Reshaping a minibinder for Nematocida Pcc1

The surface this minibinder covers on the transcription factor Pcc1, from Nematocida, consists of two helices and nearby loops, with aliphatic and aromatic side chains set among charged ones. The 78-residue binder lays a loop and two helices across it. Every structure and binding effect described here is a computed prediction rather than a measurement.

Target sequence: MKSKLELRITTERSDILQKCLSDAVGGIEIEKTDNEVVIRLEESGRLMKNAHVLVTYANYILKTINELEEFNKELEQ

Starting binder: EKINLDDFDDSENPAFLLFLLAHLFKIVDDLLEEMAKKKKKDDEKARRKYLKMKDYATEILHRQKKEIEEEFEEEEEQ

Co-folded model of the target and the binder:
């Protein structure tokens, strides 16, 4: 049996998210639209582990960018 | 420079996540430098803002590194 997984992340930060993922991780298929990043993973012995790593890293990316943007707004006051 | 997810025995190894964080914050540094270069003349406030943003990014990085290291220290035993 062959398993496939598609990670679909909706964000206004799709440009930075794709850039960070593509620069750090090779061998993954990433598509981007204006508000969405789609990562497609195909069957391997590590399908769920690889998915977990990618989701964890994506979360760090988005949290970091959000924190920086909020701090930037505070400095402009 | 890139890593292949299939090359690691354990993708939850803290070294792997810490390596990814280093890539993230290299990109963050580049973005902050580009913002500073675009703001030129009359820009003492922009320079002070850039330095504060860079310091804060460093604080975020150190916090995230500690979170990863502490999570795996609870599992690491002799």
């Amino acid at each position: 049996m062959k398993s496939k997984l598609e990670l679909r992340i909706t964000t206004e930060r799709s440009d930075i998210l794709q850039k960070c993922l593509s620069d750090a991780v090779g061998g993954i298929e990433i598509e981007k639209t204006d508000n969405e990043v789609v990562i497609r993973l195909e069957e391997s012995g590590r399908l769920m582990k690889n998915a977990h790593v990618l989701v964890t890293y994506a979360n760090y990316i988005l949290k970091t960018i959000n924190e920086l943007e909020e701090f930037n707004k505070e400095l402009e006051q | 420079e890139k890593i292949n997810l299939d090359d690691f025995d354990d993708s939850e190894n803290p070294a792997f996540l810490l390596f990814l964080l280093a890539h993230l914050f290299k990109i963050v540094d580049d973005l902050l430098e580009e913002m500073a270069k675009k703001k030129k003349k009359d820009d003492e406030k922009a320079r002070r803002k850039y330095l504060k943003m860079k310091d804060y990014a460093t604080e975020i990085l150190h916090r995230q590194k500690k979170e990863i290291e502490e999570e795996f220290e609870e599992e690491e035993e002799q």

Each trial makes several substitutions in the incumbent, the best design so far. Substituted residues always belong to the binder, and the partners they touch belong to the target.

Problem: In the starting design, Asp9 hydrogen-bonds through backbone to target Arg46, Leu20 rests on Tyr57, Ile60 on Thr64, Glu67 and Leu68, and Ile68 on Tyr60. What follows from Asp9 to Asn, Leu20 to Gln, Ile60 to Leu and Ile68 to Tyr?

Solution: The variant is predicted to bind far worse, with no reliable placement on the target. A polar glutamine may suit the aromatic Tyr57 poorly, though any of the four could be responsible.

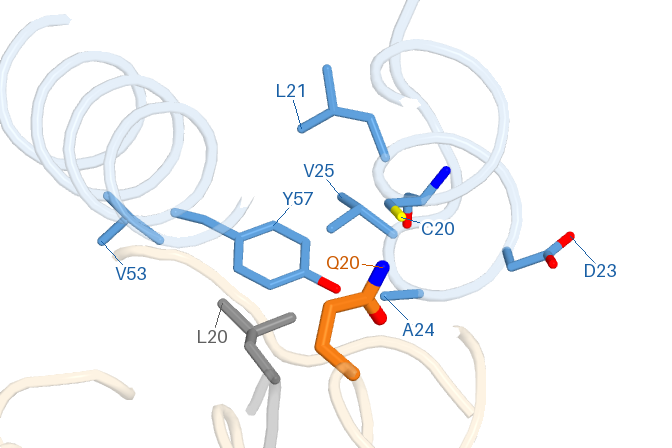
Leu20 to Gln, overlaid on the earlier design's pose near target Ala24, Val25 and Tyr57, with the old side chain gray, the new one orange and target residues blue. Here and below, any dashes link polar atoms that lie close in one sampled model; the discussion ignores those that don't recur across predictions.

Problem: Binder Ile27 lies against target Cys20 and Asp23, and Leu31 against Ile16. How do Ile27 to Val and Leu31 to Val fare, together with Asp9 to Ile by Arg46?

Solution: They give a poorer predicted binder. Ile9 keeps the backbone bond, but Val27 reaches only Cys20 and Val31 has no lasting partner. Valine may be too short here.

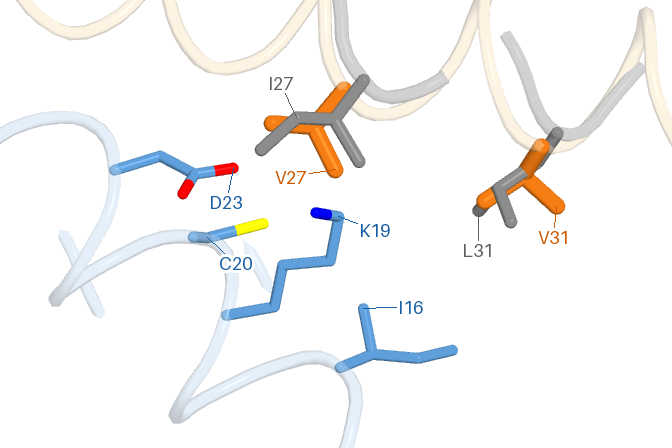
Ile27 to Val and Leu31 to Val, with target Ile16, Lys19, Cys20 and Asp23.

Problem: Binder Phe8 makes a backbone hydrogen bond to target Arg46, Asn13 has no steady partner, Lys49 meets Asn72, Leu75 and Glu76, and Gln64 meets Tyr60 and Thr64. What about Phe8 to Tyr, Asn13 to Pro, Lys49 to Tyr and Gln64 to His?

Solution: This set is expected to enhance affinity, and all four enter the incumbent. Tyr8 adds packing on Arg46 and a hydrogen bond to Asn50. Tyr49 gives up the Glu76 salt bridge but packs on Asn72, and His64 adds Lys63. Rings that both pack and hydrogen-bond may suit these partly polar patches.

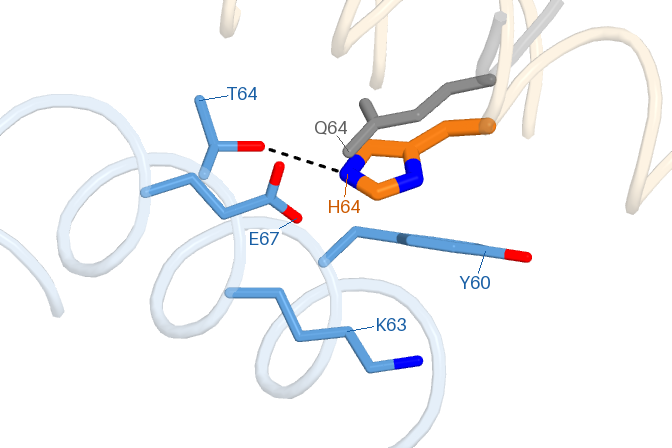
Gln64 to His, with target Tyr60, Lys63 and Thr64.

Problem: Binder Asp10 forms salt bridges with target Arg46 and Lys49, Pro14 has no regular contact, and Ile27 now covers Lys19, Cys20 and Asp23. What do Asp10 to Gly, Pro14 to His and Ile27 to Thr do?

Solution: Predicted binding hardly moves, so the incumbent stays. Gly10 loses the salt bridges, while Thr27 hydrogen-bonds to Asp23, possibly compensating.

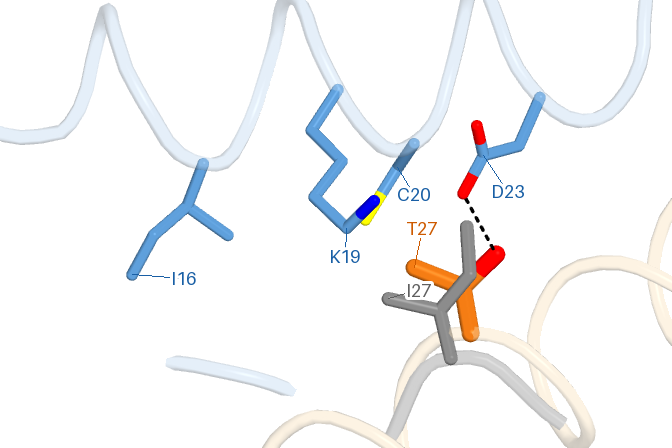
Ile27 to Thr, with target Lys19, Cys20 and Asp23.

Problem: Binder Leu20 touches target Ala24 and Tyr57, Met53 spans Leu68, Phe71, Asn72 and Leu75, Tyr56 lies on Glu67 and Phe71, and Arg63 pairs with Glu67. What comes of Leu20 to Phe, Met53 to Ile, Tyr56 to Val and Arg63 to Gln?

Solution: A large reduction in affinity is expected, and no trustworthy complex emerges. Altered packing and a removed charge are both plausible causes.

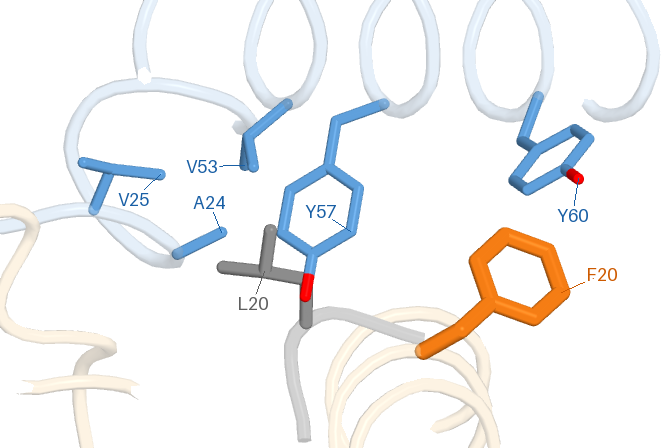
Leu20 to Phe, with target Ala24, Val25 and Tyr57.

Problem: Binder Lys52 touches target Leu75, and Ala57 touches Leu68. How do Lys52 to Tyr and Ala57 to Tyr perform alongside Arg63 to Lys, opposite Glu67?

Solution: The result is a much poorer predicted binder. Tyr52 adds Phe71 and Tyr57 keeps Leu68, but Lys63 loses the salt bridge. Positive charge alone may not replace arginine's reach, and a ring at 57 may crowd the helix.

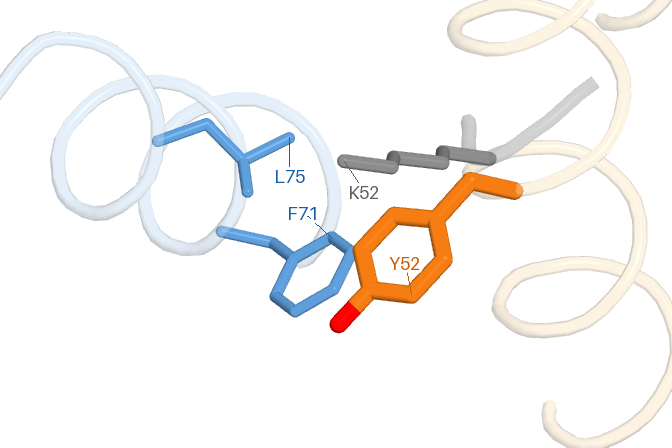
Lys52 to Tyr, with target Phe71 and Leu75.

Problem: Binder Ile3 pairs its backbone with target Ala24 and Gly26, Leu21 rests on Tyr60, and Met53 occupies the patch around Phe71. What happens with Ile3 to Ala, Leu21 to Phe and Met53 to Phe?

Solution: The design is predicted to bind much worse, and its position is uncertain. Rigid rings may fit badly where more flexible chains sit.

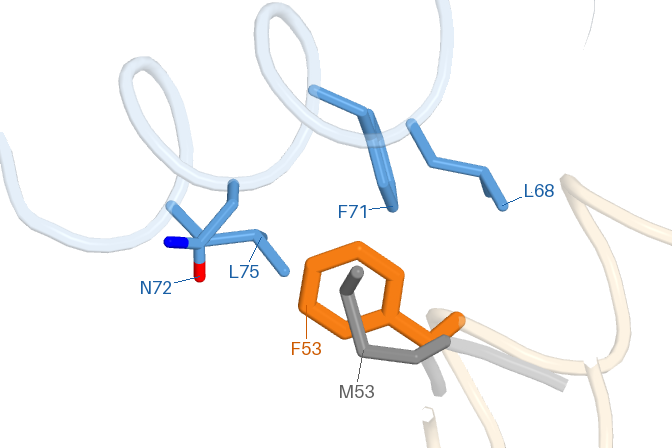
Met53 to Phe, with target Leu68, Phe71, Asn72 and Leu75.

Problem: Binder Glu1 has no steady partner, Asp10 pairs with target Arg46 and Lys49, His23 meets Asp23 and Ala24, and Tyr56 meets Glu67 and Phe71. What is the effect of Glu1 to Gln, Asp10 to Gly, His23 to Glu and Tyr56 to Lys?

Solution: Expected affinity is about the same, and none is kept. The salt bridges and the hydrogen bond to Asp23 disappear. Lys56 packs on Leu68 and Phe71, suggesting that its long carbon chain can stand in for a ring.

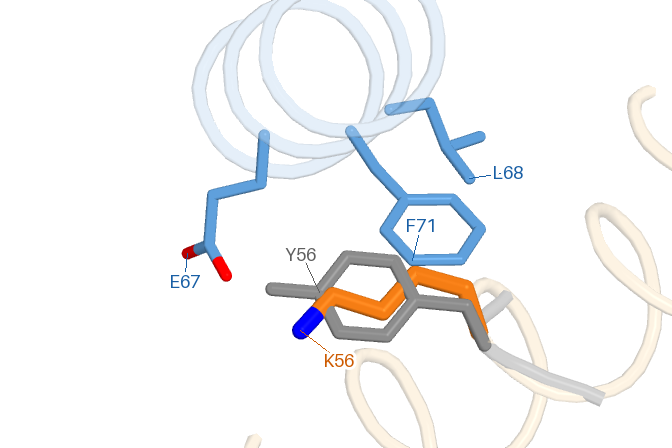
Tyr56 to Lys, with target Glu67, Leu68 and Phe71.

Problem: Binder Leu21 sits on target Tyr60, Tyr49 on Asn72 and Leu75, and Arg63 by Glu67. Where do Leu21 to Phe, Tyr49 to Met and Arg63 to Glu lead?

Solution: They are expected to reduce affinity sharply. Phe21 keeps Tyr60, but Met49 loses the Asn72 hydrogen bond. Glu63 makes no stable contact, perhaps repelled by the target's glutamate.

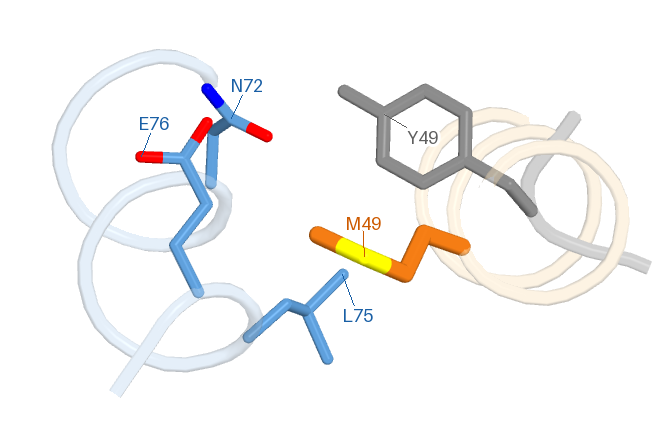
Tyr49 to Met, with target Asn72, Leu75 and Glu76.

Problem: Binder Ile3 follows the target's Gly26 loop, Tyr56 lies on Glu67 and Phe71, and His64 and Ile68 flank Tyr60. What about Ile3 to Val, Tyr56 to Phe, His64 to Gln and Ile68 to Val?

Solution: The variant is predicted to bind about equally well, leaving the incumbent in place. These residues keep their partners, except that Gln64 loses Lys63. Histidine therefore seems inessential to the earlier gain.

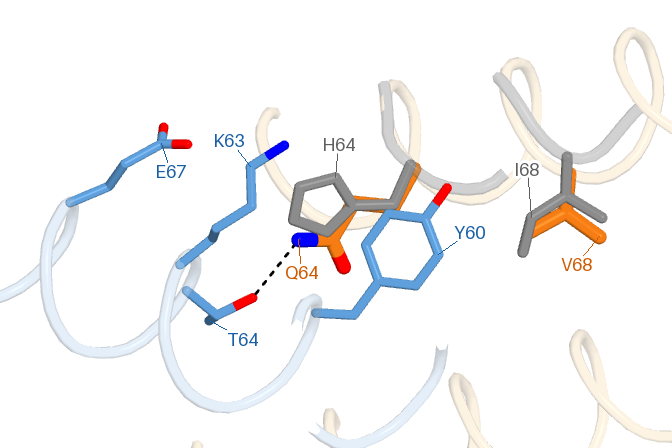
His64 to Gln and Ile68 to Val, with target Tyr60, Lys63 and Thr64.

Problem: Binder Leu21 contacts target Tyr60, Lys39 bonds to Asn72 and Glu76, and Met53 reaches from Leu68 to Leu75. How do Leu21 to Met, Lys39 to Tyr and Met53 to Ile turn out?

Solution: This is a far poorer predicted binder. Met21 retains Tyr60, but Tyr39 loses both polar links and Ile53 misses Leu68. The missing charge and shorter reach may both matter.

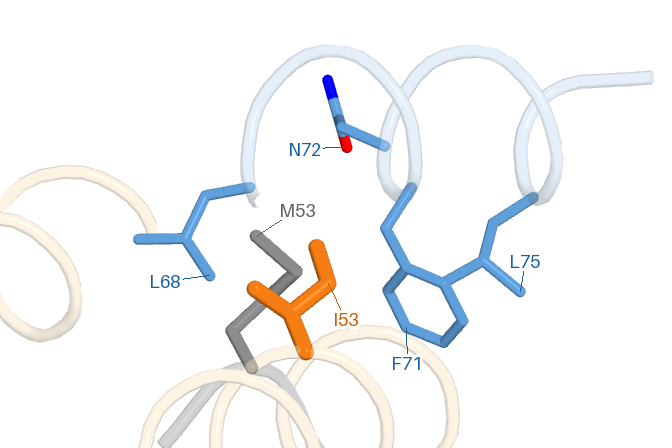
Met53 to Ile, with target Leu68, Phe71, Asn72 and Leu75.

Problem: Binder Leu24 nestles against target Tyr57 and Ile61. What follows from Leu24 to Tyr, with Ile3 to Thr by Gly26, Asp10 to Tyr by Arg46 and Lys49, and Tyr56 to Val by Glu67 and Phe71?

Solution: Binding is predicted to be much worse. Tyr24 adds Cys20 and Thr64, yet Tyr10 cannot form salt bridges, Val56 keeps only Phe71, and binder Tyr8 loses its bond to Asn50. Touching more residues need not mean fitting better.

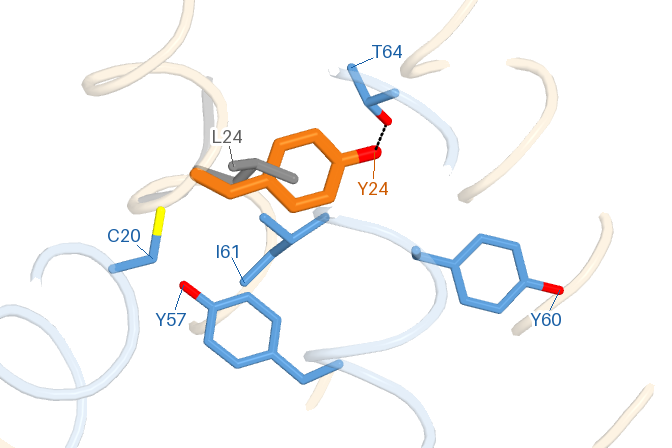
Leu24 to Tyr, with target Cys20, Tyr57, Ile61 and Thr64.

Problem: Binder Leu24 packs against target Tyr57 and Ile61, His64 hydrogen-bonds to Thr64, and binder Glu67 to Tyr60. What do Leu24 to Gln, His64 to Pro and Glu67 to Gly bring?

Solution: Expected affinity falls steeply, with no dependable binding arrangement. Proline and glycine tend to destabilize helices, and glutamine probably suits the hydrophobic site poorly.

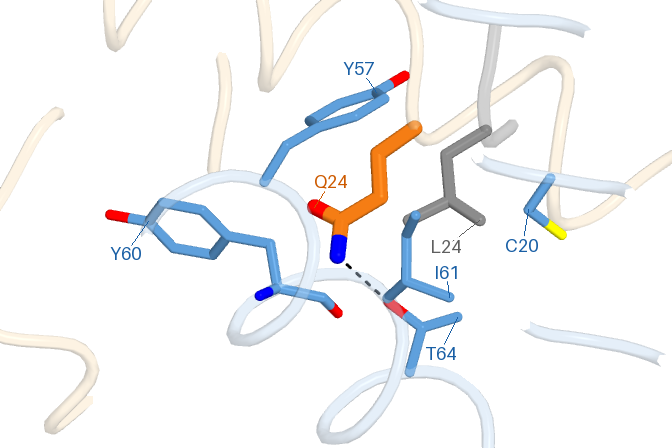
Leu24 to Gln, with target Cys20, Tyr57 and Ile61.

Problem: Binder Leu5 lies among target Val25, Ile28, Asn50 and Leu54, while Leu20 and Leu24 share Tyr57. What comes of Leu5 to Met, Leu20 to Phe and Leu24 to Ala?

Solution: The design is predicted to bind far worse. Met5 and Phe20 both gain Val53, but Ala24 no longer reaches Ile61, possibly leaving a cavity.

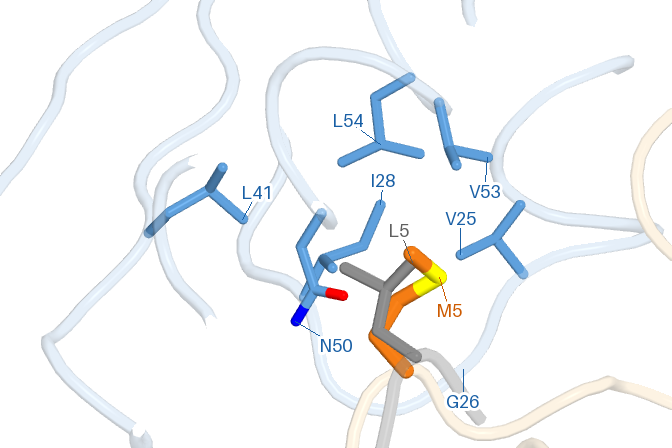
Leu5 to Met, with target Val25, Ile28, Asn50, Val53 and Leu54.

Problem: Binder Asp10 pairs with target Arg46 and Lys49, Asp43 has no steady partner, and Ile68 touches Tyr60. How do Asp10 to Gly, Asp43 to Ser and Ile68 to Val fare?

Solution: They make a poorer predicted binder. Val68 keeps Tyr60, while Gly10 has only a backbone bond to Lys49. Both substitutions appeared in neutral trials, so the contacts do not settle the cause.

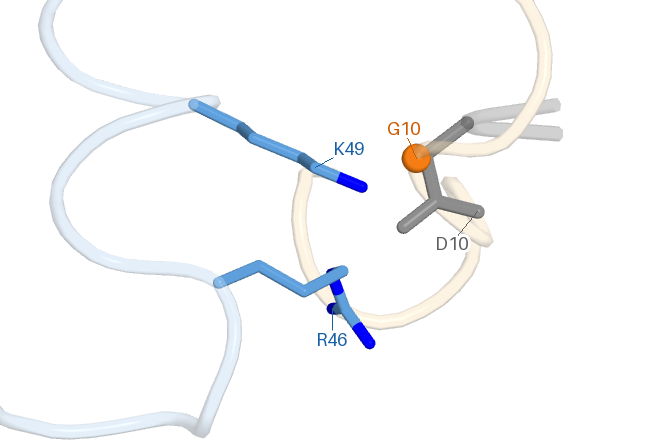
Asp10 to Gly, with target Arg46 and Lys49.

Problem: Binder Phe16 rests on target Val53, His23 meets Asp23 and Ala24, and Tyr56 meets Glu67 and Phe71. What is the effect of Phe16 to Ile, His23 to Glu and Tyr56 to Lys?

Solution: The variant is predicted to bind better and becomes the incumbent. Ile16 only grazes Val53, Glu23 keeps Ala24, and Lys56 lies on Leu68 and Phe71. Binder Leu5 gains Val53 and, like Tyr8, a backbone bond to Lys49, though it loses other contacts. The smaller residue at 16 may let the loop resettle, but no trial isolates it.

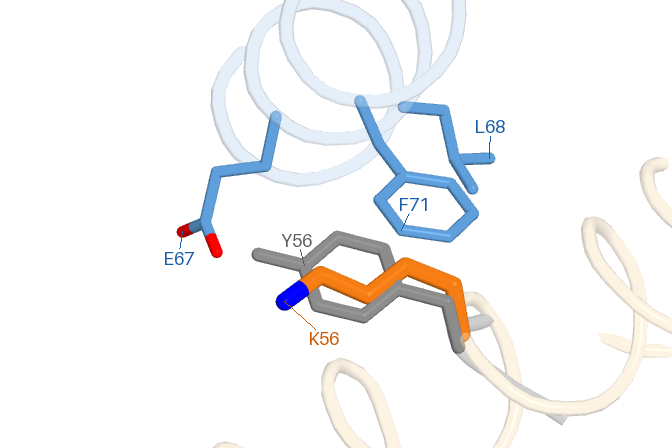
Tyr56 to Lys, with target Glu67, Leu68 and Phe71.

This is the best design overall, a better predicted binder than the start, with a confidently modelled interface. It carries Phe8 to Tyr, Asn13 to Pro, Phe16 to Ile, His23 to Glu, Lys49 to Tyr, Tyr56 to Lys and Gln64 to His.

Final binder: EKINLDDYDDSEPPAILLFLLAELFKIVDDLLEEMAKKKKKDDEKARRYYLKMKDKATEILHRHKKEIEEEFEEEEEQ

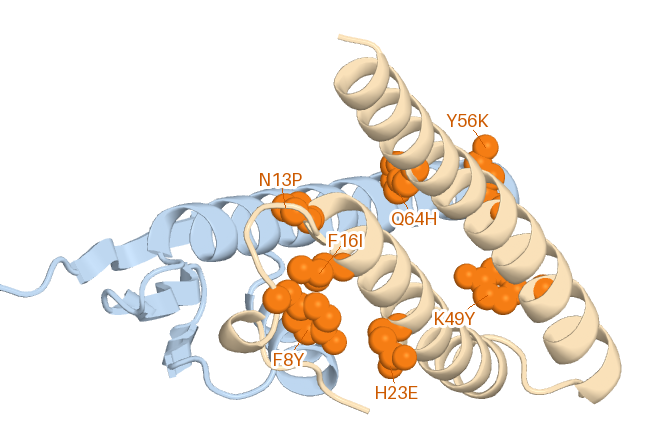
The final complex, with the target pale blue, the binder pale orange and side chains that differ from the start as orange spheres.

Because substitutions came in groups, the lessons are inferences. The predictions favor leucines at binder positions 20, 21 and 24 against target Tyr57, Tyr60 and Ile61, a flexible Met53 across the Leu68 to Leu75 patch, and Arg63 opposite Glu67. Every variant replacing one of these is a much poorer predicted binder.

Around that core, they favor a binder loop that hydrogen-bonds through backbone and anchors Leu5, tyrosines at 8 and 49, Lys39 near target Glu76, and enough length at 31 to reach target Ile16. Position 56 accepts a ring or lysine, and 64 histidine or glutamine. They argue against polar, tiny or bulky replacements for the central leucines, valine at 56, and helix breakers along the binding face.